# Nanobody substitutions against a bacterial antitoxin

The site on this bacterial antitoxin mixes hydrophobic and charged side chains on a largely helical surface. A binder has to cover exposed leucines and aromatic rings without stranding the acids and lysines beside them. All structures and changes in binding here come from a computational model, not from experiments.

Target sequence: MTTWRRKSKGDARALIGELKDNLYYLDMVAEDGVPLATVVSKLSIDEYKRLRNAGYAFDALKRQKIADYESLKGTDLSSWAGKSTEELIDSIFDKLNMLKIKFPHVAESDKYRWNVRVENIRKRIWLLLKHVGA

Starting nanobody: QVQLVESGGGLVQAGGSLRLSCAASGITIRLFLMAWYRQDPGKQRALVARITYLGRTKYDDSVKGRFTISRDNAKNTVHLQMNSLKPEDTAVYYCNARDPLSGKDYWGQGTQVTVSS

Here is the predicted structure of the unmutated complex.
């Protein structure tokens, strides 16, 4: 029992760490002009995949639904109010996975609007971190 | 009500040091982009230093290597350590907090820094 509880807390930290590491690299792209090509291989979904495959209950990070924050009003994230922690985590990693899969094959110009895709992921990670108090 | 209160400004000789502090209330700065701006008379505010919620920093080229921005989320404060001050650093310095989700900015009242030659 104690070992499983310690592992569950370690799993939460590993997932949050993965989210923060991904945000760190995407911030370099968005704010510092670092080319996405130089960081895309460093983006990770490994902890998320391991936890998903192990049946981890992502709502354990925060069981309350996402609050209707004033900062969400008028943004493209306003529809997230009332959604679960798990739904937001799944959305983040789905977008990360699609970016990692598609970028090597269509890494030309603005065709896939990479700046918009990067920003969508960054905002969702920020919302998750706000929601879970990390 | 959100408030940012700057302190630590004043008069100092060229080559000296000052430490600016910004105490926040009404928000928890942990998830905010925090920055210091300067304003010269008749000009728009210009970025001096910025620190993200993850601790990534950016500096204006004129202060790089001399100024250090830091944050203390536990005390809800942000700081600007200003070393090797030059007369050109004379300005009113403002603390800024930006909500990365909405883009809303909060500003302090400003603190005067005067560097004598």
């Amino acid at each position: 029992m104690t070992t499983w509880r310690r592992k569950s807390k370690g799993d939460a930290r590993a997932l949050i760490g993965e989210l923060k590491d991904n945000l760190y690299y995407l911030d370099m792209v968005a704010e510092d002009g670092v080319p996405l090509a130089t960081v895309v291989s460093k983006l990770s979904i490994d902890e998320y995949k391991r936890l998903r495959n192990a049946g981890y209950a992502f709502d354990a990070l925060k069981r309350q639904k996402i609050a209707d924050y004033e900062s969400l009003k008028g943004t493209d994230l306003s529809s997230w109010a009332g959604k679960s922690t798990e739904e937001l985590i799944d959305s983040i990693f789905d977008k990360l996975n699609m970016l990692k899969i598609k970028f090597p094959h269509v890494a030309e110009s603005d065709k896939y609007r990479w700046n918009v895709r990067v920003e969508n992921i960054r905002k969702r990670i920020w919302l998750l971190l706000k929601h879970v108090g990390a | 009500q959100v408030q940012l209160v700057e302190s630590g400004g004043g008069l100092v000789q060229a080559g000296g040091s000052l430490r600016l502090s910004c105490a926040a209330s009404g928000i928890t700065i942990r998830l905010f982009l925090m920055a210091w701006y300067r304003q010269d008379p008749g000009k728009q505010r210009a970025l001096v230093a910025r620190i993200t919620y993850l601790g990534r920093t950016k500096y204006d080229d004129s202060v790089k290597g001399r100024f250090t921005i830091s944050r203390d989320n536990a005390k809800n404060t942000v700081h600007l350590q200003m070393n090797s001050l030059k007369p050109e650093d004379t300005a009113v310095y403002y603390c800024n907090a930006r909500d990365p989700l909405s883009g809303k900015d909060y500003w302090g009242q400003g603190t005067q820094v005067t560097v004598s030659s």

Numbering is sequential along each chain rather than following an antibody scheme. Each step makes substitutions in the parent, the best binder so far, and is compared with it.

## Step 1: Tyr53Trp, Pro100Gly

The binder is changed by Tyr53Trp and Pro100Gly, and the predicted result is severely impaired binding. In the parent, Tyr53 in CDR2 lies against the target's Leu23, Trp126 and Leu129, and Pro100 in CDR3 also meets Trp126. The variant cannot be placed reliably; a bulkier ring or a looser loop could be responsible.

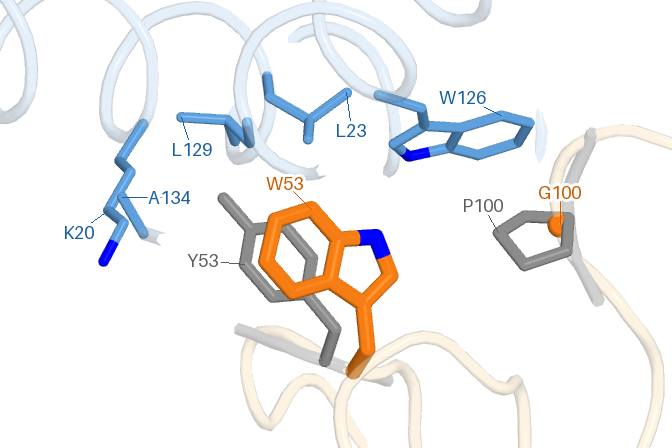
Tyr53Trp and Pro100Gly, with old side chains gray, new ones orange and target residues, including Leu23, Trp126 and Leu129, blue. In every panel, a dashed line is a polar contact in that particular model; the discussion ignores those that don't recur across predictions.

## Step 2: Arg56Trp, Leu101Ile

With Arg56Trp and Leu101Ile, predicted affinity decreases. The parent's Arg56 in CDR2 runs along the target's Tyr24, Asp27 and Met28 and pairs with Asp32, while its Leu101 in CDR3 contacts the target's Lys123, Trp126 and Leu127. Tryptophan cannot form that salt bridge, but the variant's uncertain placement leaves the cause open.

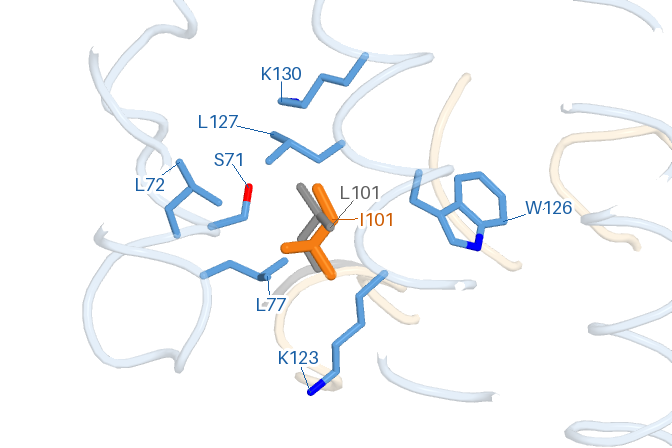
Leu101Ile with the target's Lys123, Trp126 and Leu127.

## Step 3: Arg30His, Asp99Tyr, Leu101Tyr

The model suggests that Arg30His, Asp99Tyr and Leu101Tyr greatly hinder recognition. The parent's Arg30 in CDR1 hydrogen-bonds to the backbone of the target's Ala134, and its Asp99 in CDR3 grazes the target's Ser71. No dependable complex emerges, perhaps because the new rings crowd CDR3.

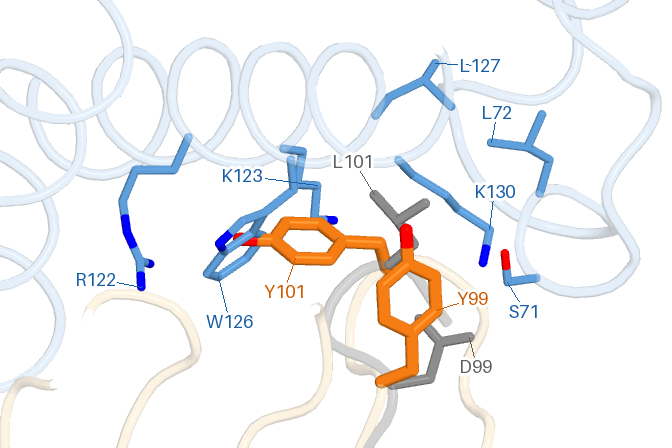
Leu101Tyr and Asp99Tyr, overlaid on the parent's pose, with the target's Ser71 and Trp126.

## Step 4: Asp99Thr, Pro100Trp, Ser102Glu

In this binder, Asp99Thr, Pro100Trp and Ser102Glu sharply reduce modelled binding. The original residues form a compact stretch of CDR3 facing the target's Ser71 and Trp126. Larger side chains may not fit there, although the variant's position is too uncertain to tell.

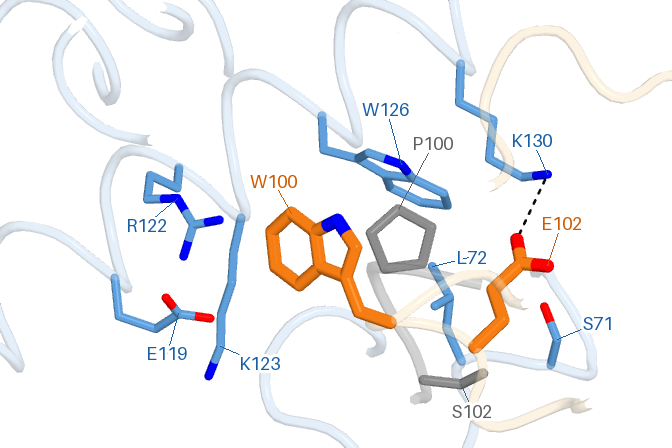
Pro100Trp and Ser102Glu with the target's Ser71, Lys123 and Trp126.

## Step 5: Arg30Ile, Ser102Asp

Predicted affinity for the Arg30Ile, Ser102Asp variant goes far down. Isoleucine's side chain cannot hydrogen-bond to the target's Ala134, and aspartate brings a charge where a neutral serine met the target's Ser71. Either could contribute, and the model finds no convincing arrangement.

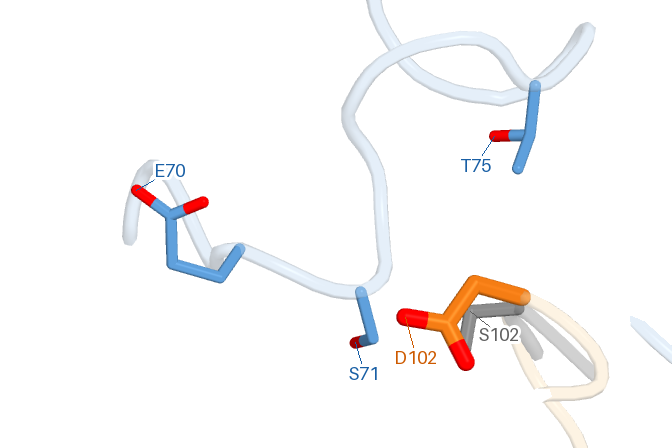
Ser102Asp, overlaid on the parent's pose, with the target's Glu70, Ser71 and Thr75.

## Step 6: Leu54Arg, Asp99Ser, Pro100Glu

Introducing Leu54Arg, Asp99Ser and Pro100Glu greatly decreases computed affinity. The parent's Leu54 in CDR2 rests on the target's Lys20, Leu23 and Tyr24. Arginine might repel that lysine, and glutamate replaces the proline ring that met the target's Trp126. These are inferences, since the variant has no trustworthy pose.

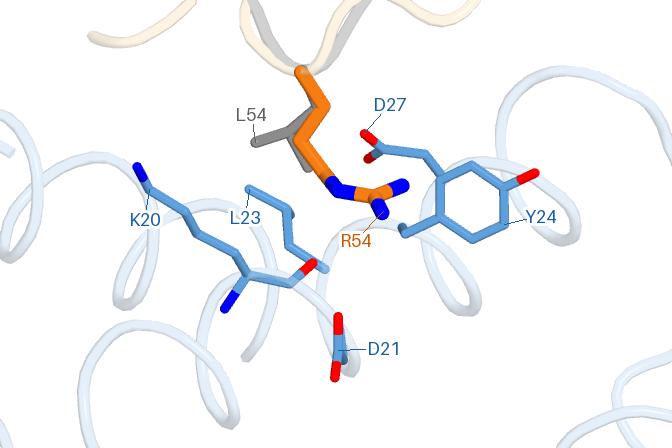
Leu54Arg, overlaid on the parent's pose, with the target's Lys20, Leu23 and Tyr24.

## Step 7: Leu54Ile, Arg56Tyr, Leu101Val

The binder receives Leu54Ile, Arg56Tyr and Leu101Val, and a large impairment is predicted. Tyrosine gives up the charge that paired with the target's Asp32, and valine has less reach toward the target's Trp126 and Leu127. The new contacts cannot be resolved.

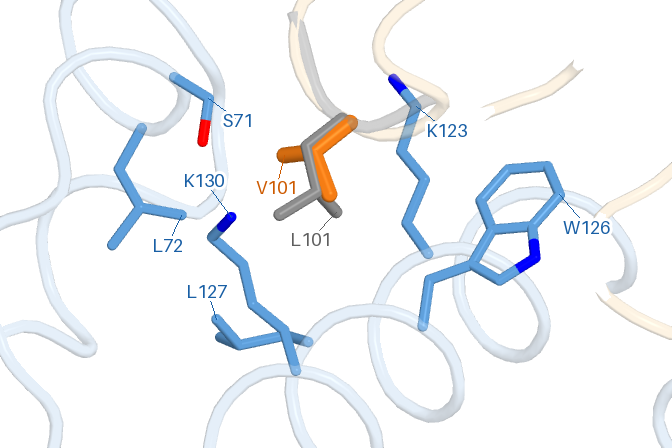
Leu101Val, overlaid on the parent's pose, with the target's Lys123, Trp126 and Leu127.

## Step 8: Leu31Pro, Arg50His, Tyr53Leu

Following Leu31Pro, Arg50His and Tyr53Leu, expected affinity decreases steeply. The parent's Leu31 in CDR1 touches the target's Leu129 and Lys130, and its Arg50 in CDR2 forms salt bridges with the target's Glu31 and Asp32. Histidine, shorter and mostly neutral, is probably a poor stand-in, but the variant's placement is unreliable and no substitution is isolated.

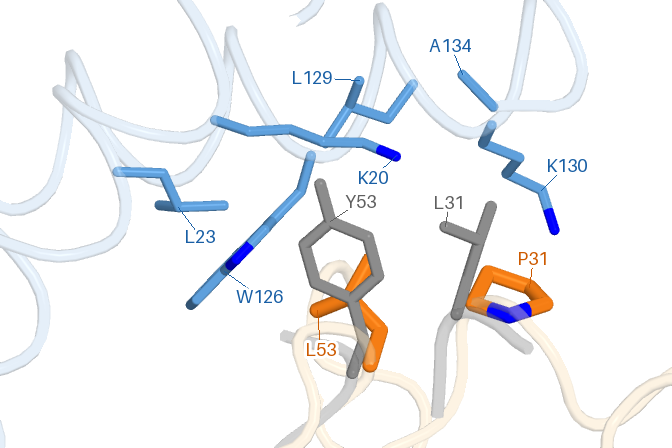
Tyr53Leu and Leu31Pro with the target's Trp126, Leu129 and Lys130.

## Step 9: Arg50Pro, Lys58His, Asp99Pro

The model suggests that Arg50Pro, Lys58His and Asp99Pro strongly hinder recognition, and it settles on no clear complex. The parent's Arg50 and, marginally, Lys58 face the target's Glu31 and Asp32. Their charges are largely lost, and the prolines may also distort the backbone. The starting design is still the parent.

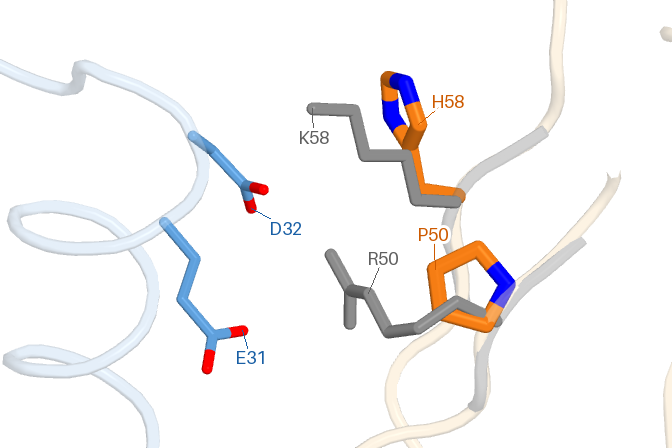
Lys58His and Arg50Pro, overlaid on the parent's pose, with the target's Glu31 and Asp32.

## Step 10: Leu31Tyr, Gly55Arg, Leu101Ile

Together, Leu31Tyr, Gly55Arg and Leu101Ile boost predicted binding. The binder's Tyr31 keeps the target's Lys130 but not Leu129, and Ile101 trades the target's Lys123 for Ser71 while staying on Trp126 and Leu127. Arg55 in CDR2 makes no lasting contact.

Elsewhere, the binder's Tyr53 leaves the target's Leu23 and hydrogen-bonds to the Ala134 backbone, and the binder's Lys58 bonds to the backbone of the target's Glu31. The gain may reflect this overall reseating. All three substitutions carry forward.

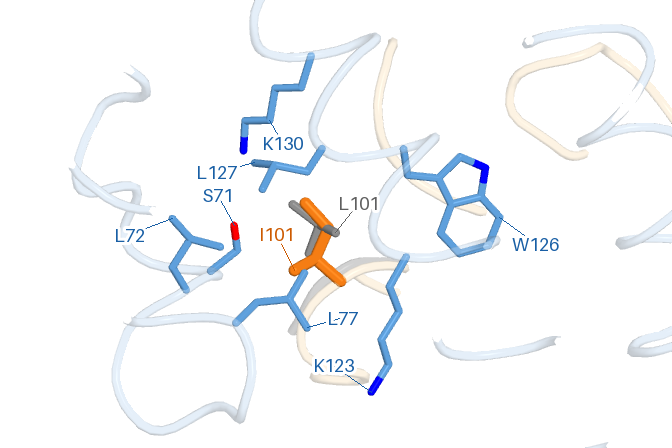
Leu101Ile with the target's Ser71, Trp126 and Leu127.

## Step 11: Tyr53Trp, Ile101Asn, Ser102Gly

Predicted affinity for the Tyr53Trp, Ile101Asn, Ser102Gly variant falls a long way. Tryptophan lacks tyrosine's hydroxyl, the likely partner of the target's Ala134, and polar asparagine seems ill suited to the target's Trp126 and Leu127. No reliable structure is available to check either idea.

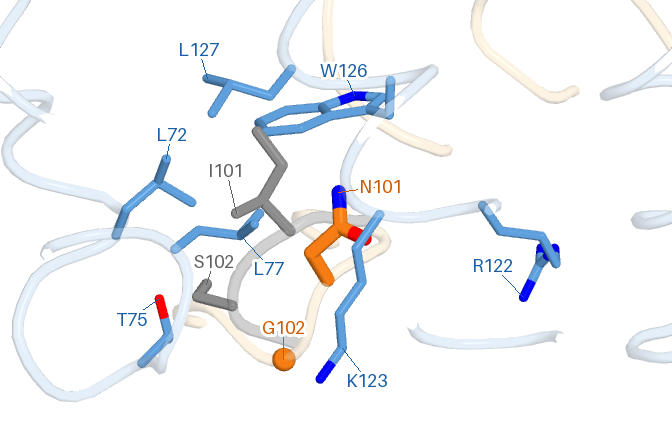
Ile101Asn and Ser102Gly with the target's Lys123, Trp126 and Leu127.

## Step 12: Arg56Lys, Asp99Thr, Ser102Val

Introducing Arg56Lys, Asp99Thr and Ser102Val lowers modelled affinity severely. Lysine keeps the charge facing the target's Asp32 but lacks arginine's flat guanidinium group. The other substitutions put branched side chains where the parent meets the target's Ser71. With the pose uncertain, their effects cannot be separated.

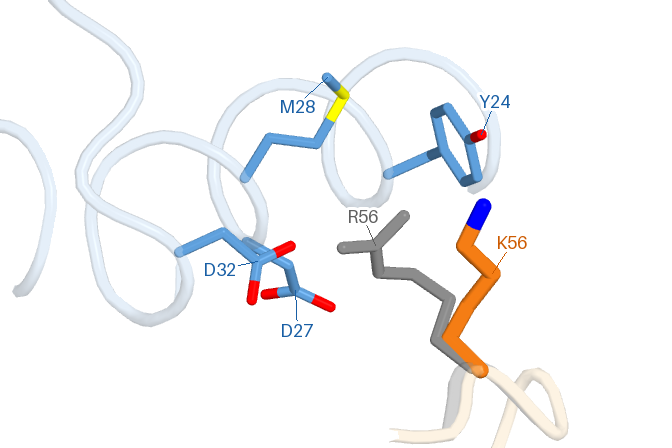
Arg56Lys, overlaid on the parent's pose, with the target's Tyr24 and Asp32.

## Step 13: Arg30Glu, Tyr53Met, Ile101Tyr

The binder is altered by Arg30Glu, Tyr53Met and Ile101Tyr, and heavy impairment is the predicted result. Its Arg30 now only brushes the target's Gly133. Methionine gives up the hydrogen bond to the target's Ala134, and tyrosine may be too bulky beside the target's Trp126, though the variant cannot be positioned with confidence.

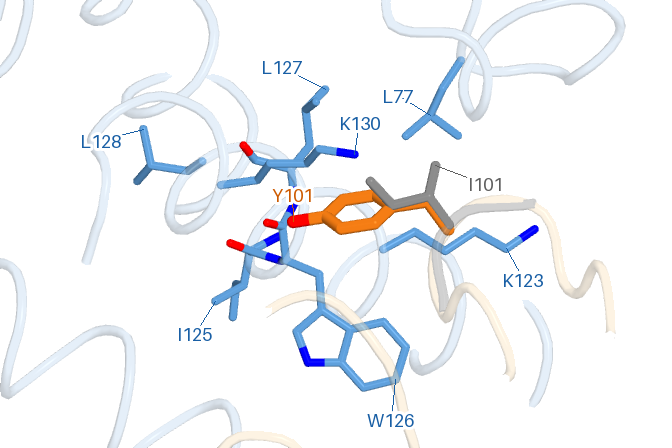
Ile101Tyr, overlaid on the parent's pose, with the target's Trp126 and Leu127.

## Step 14: Arg56Lys, Ile101Glu

After Arg56Lys and Ile101Glu, computed affinity decreases greatly, and no credible complex forms in the model. Glutamate would put a charge against the target's hydrophobic Trp126 and Leu127, which is probably costly. Lysine at binder position 56 may share the blame.

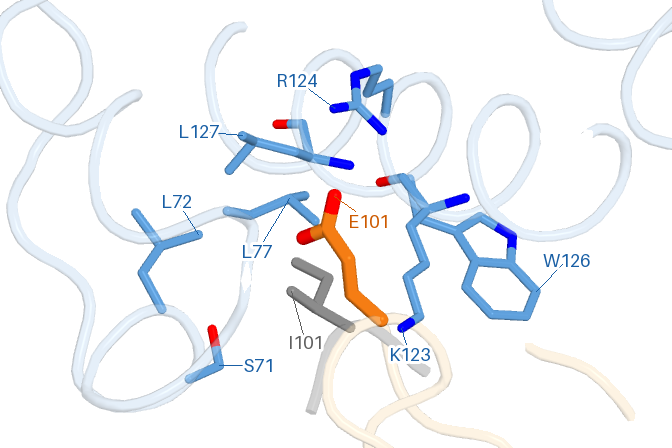
Ile101Glu, overlaid on the parent's pose, with the target's Lys123, Trp126 and Leu127.

## Step 15: Leu33Ile, Tyr53Ile

The model suggests that Leu33Ile and Tyr53Ile enhance recognition. The binder's Ile53 sits on the target's Trp126, giving up tyrosine's contacts with Leu129 and Ala134. Ile33 in CDR1 only skims the target's Glu31, while the binder's Arg56 gains contact with the target's Asp27. Hydrophobic packing on Trp126 may help, but the contacts do not clearly explain the gain. Both substitutions carry forward.

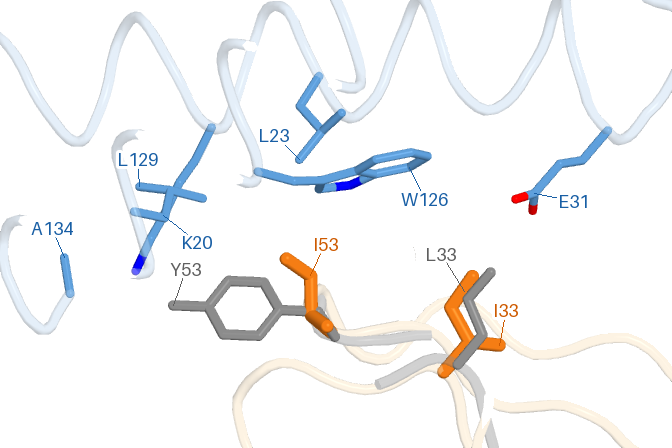
Tyr53Ile and Leu33Ile with the target's Glu31, Trp126 and Leu129.

## Step 16: Arg50His, Leu54Tyr

In this binder, Arg50His and Leu54Tyr drastically reduce predicted binding. His50 hardly reaches the target's Glu31, with which arginine formed a salt bridge. Tyr54 keeps the target's Lys20 and Leu23 but exchanges Tyr24 for Leu129. The lost charge pair is a plausible cause, consistent with steps 8 and 9.

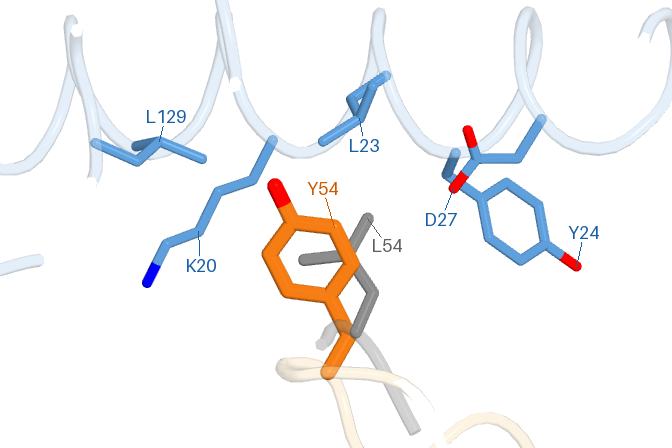
Leu54Tyr with the target's Lys20, Leu23, Tyr24 and Leu129.

## Step 17: Ile53Tyr, Arg56Trp

Predicted affinity for the Ile53Tyr, Arg56Trp variant drops sharply. The binder's Tyr53 regains the target's Leu129 and the hydrogen bond to Ala134. Trp56 lies on the target's Tyr24, Met28 and Asp32, without arginine's salt bridges to Glu31 and Asp32. The binder's Arg98 and Lys58 pick up those acids, apparently without making up the loss.

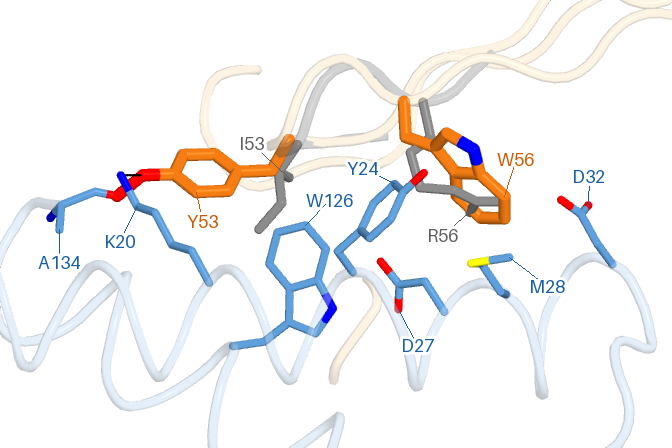
Arg56Trp and Ile53Tyr with the target's Tyr24, Met28, Asp32 and Ala134.

## Step 18: Ile53Tyr, Leu54Glu, Arg56Trp

Introducing Ile53Tyr, Leu54Glu and Arg56Trp greatly increases predicted affinity. The binder's Glu54 trades leucine's packing for a salt bridge with the target's Lys20. Tyr53 spreads across the target's Lys20, Leu23, Trp126 and Leu129 and bonds to the Ala134 backbone, while Trp56 rests on the target's Tyr24 and Asp27. The binder's Tyr31 and Ile33 gain the target's Ala134 and Trp126 respectively, and its Thr52 hydrogen-bonds to the target's Asp27.

Only Leu54Glu separates this variant from step 17, so it makes the difference in this background. Its salt bridge may seat CDR2 so that both rings fit. All three substitutions are kept.

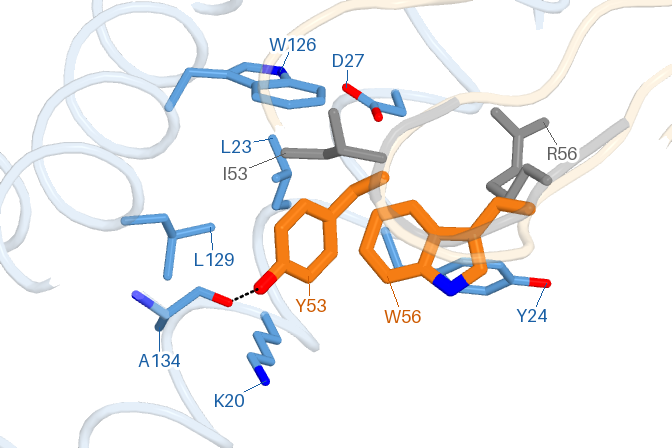
Arg56Trp and Ile53Tyr with the target's Lys20, Leu23, Tyr24, Asp27 and Trp126.

## What this target wants from a binder

The step 18 variant is the best overall, with a confidently modelled interface and much stronger predicted binding than the start.

Final nanobody: QVQLVESGGGLVQAGGSLRLSCAASGITIRYFIMAWYRQDPGKQRALVARITYERWTKYDDSVKGRFTISRDNAKNTVHLQMNSLKPEDTAVYYCNARDPISGKDYWGQGTQVTVSS

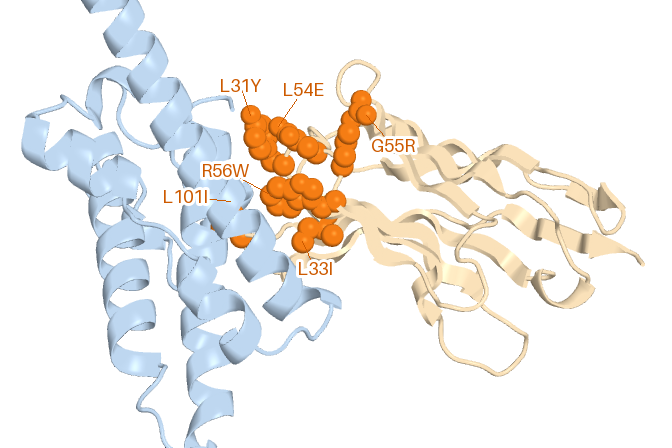
The final complex, target pale blue and binder pale orange, with side chains that differ from the start as orange spheres.

The predictions favor hydrophobic cover for the target's Trp126 and neighbouring leucines, supplied by the binder's Tyr31, Ile33, Tyr53, Pro100 and Ile101. Around that core they favor matched charges: the binder's Glu54 against the target's Lys20, and its Arg50 and Arg98 against the target's Glu31. Tryptophan at binder position 56 is favored only alongside Glu54; with leucine at 54, every replacement of Arg56 comes with weaker predicted binding.

The predictions disfavor replacing the binder's Arg50, putting polar or aromatic residues at its position 101, and disturbing Asp99, Pro100 or Ser102, which face the target's Ser71 and Trp126. These substitutions always come in combinations, so each warning is provisional.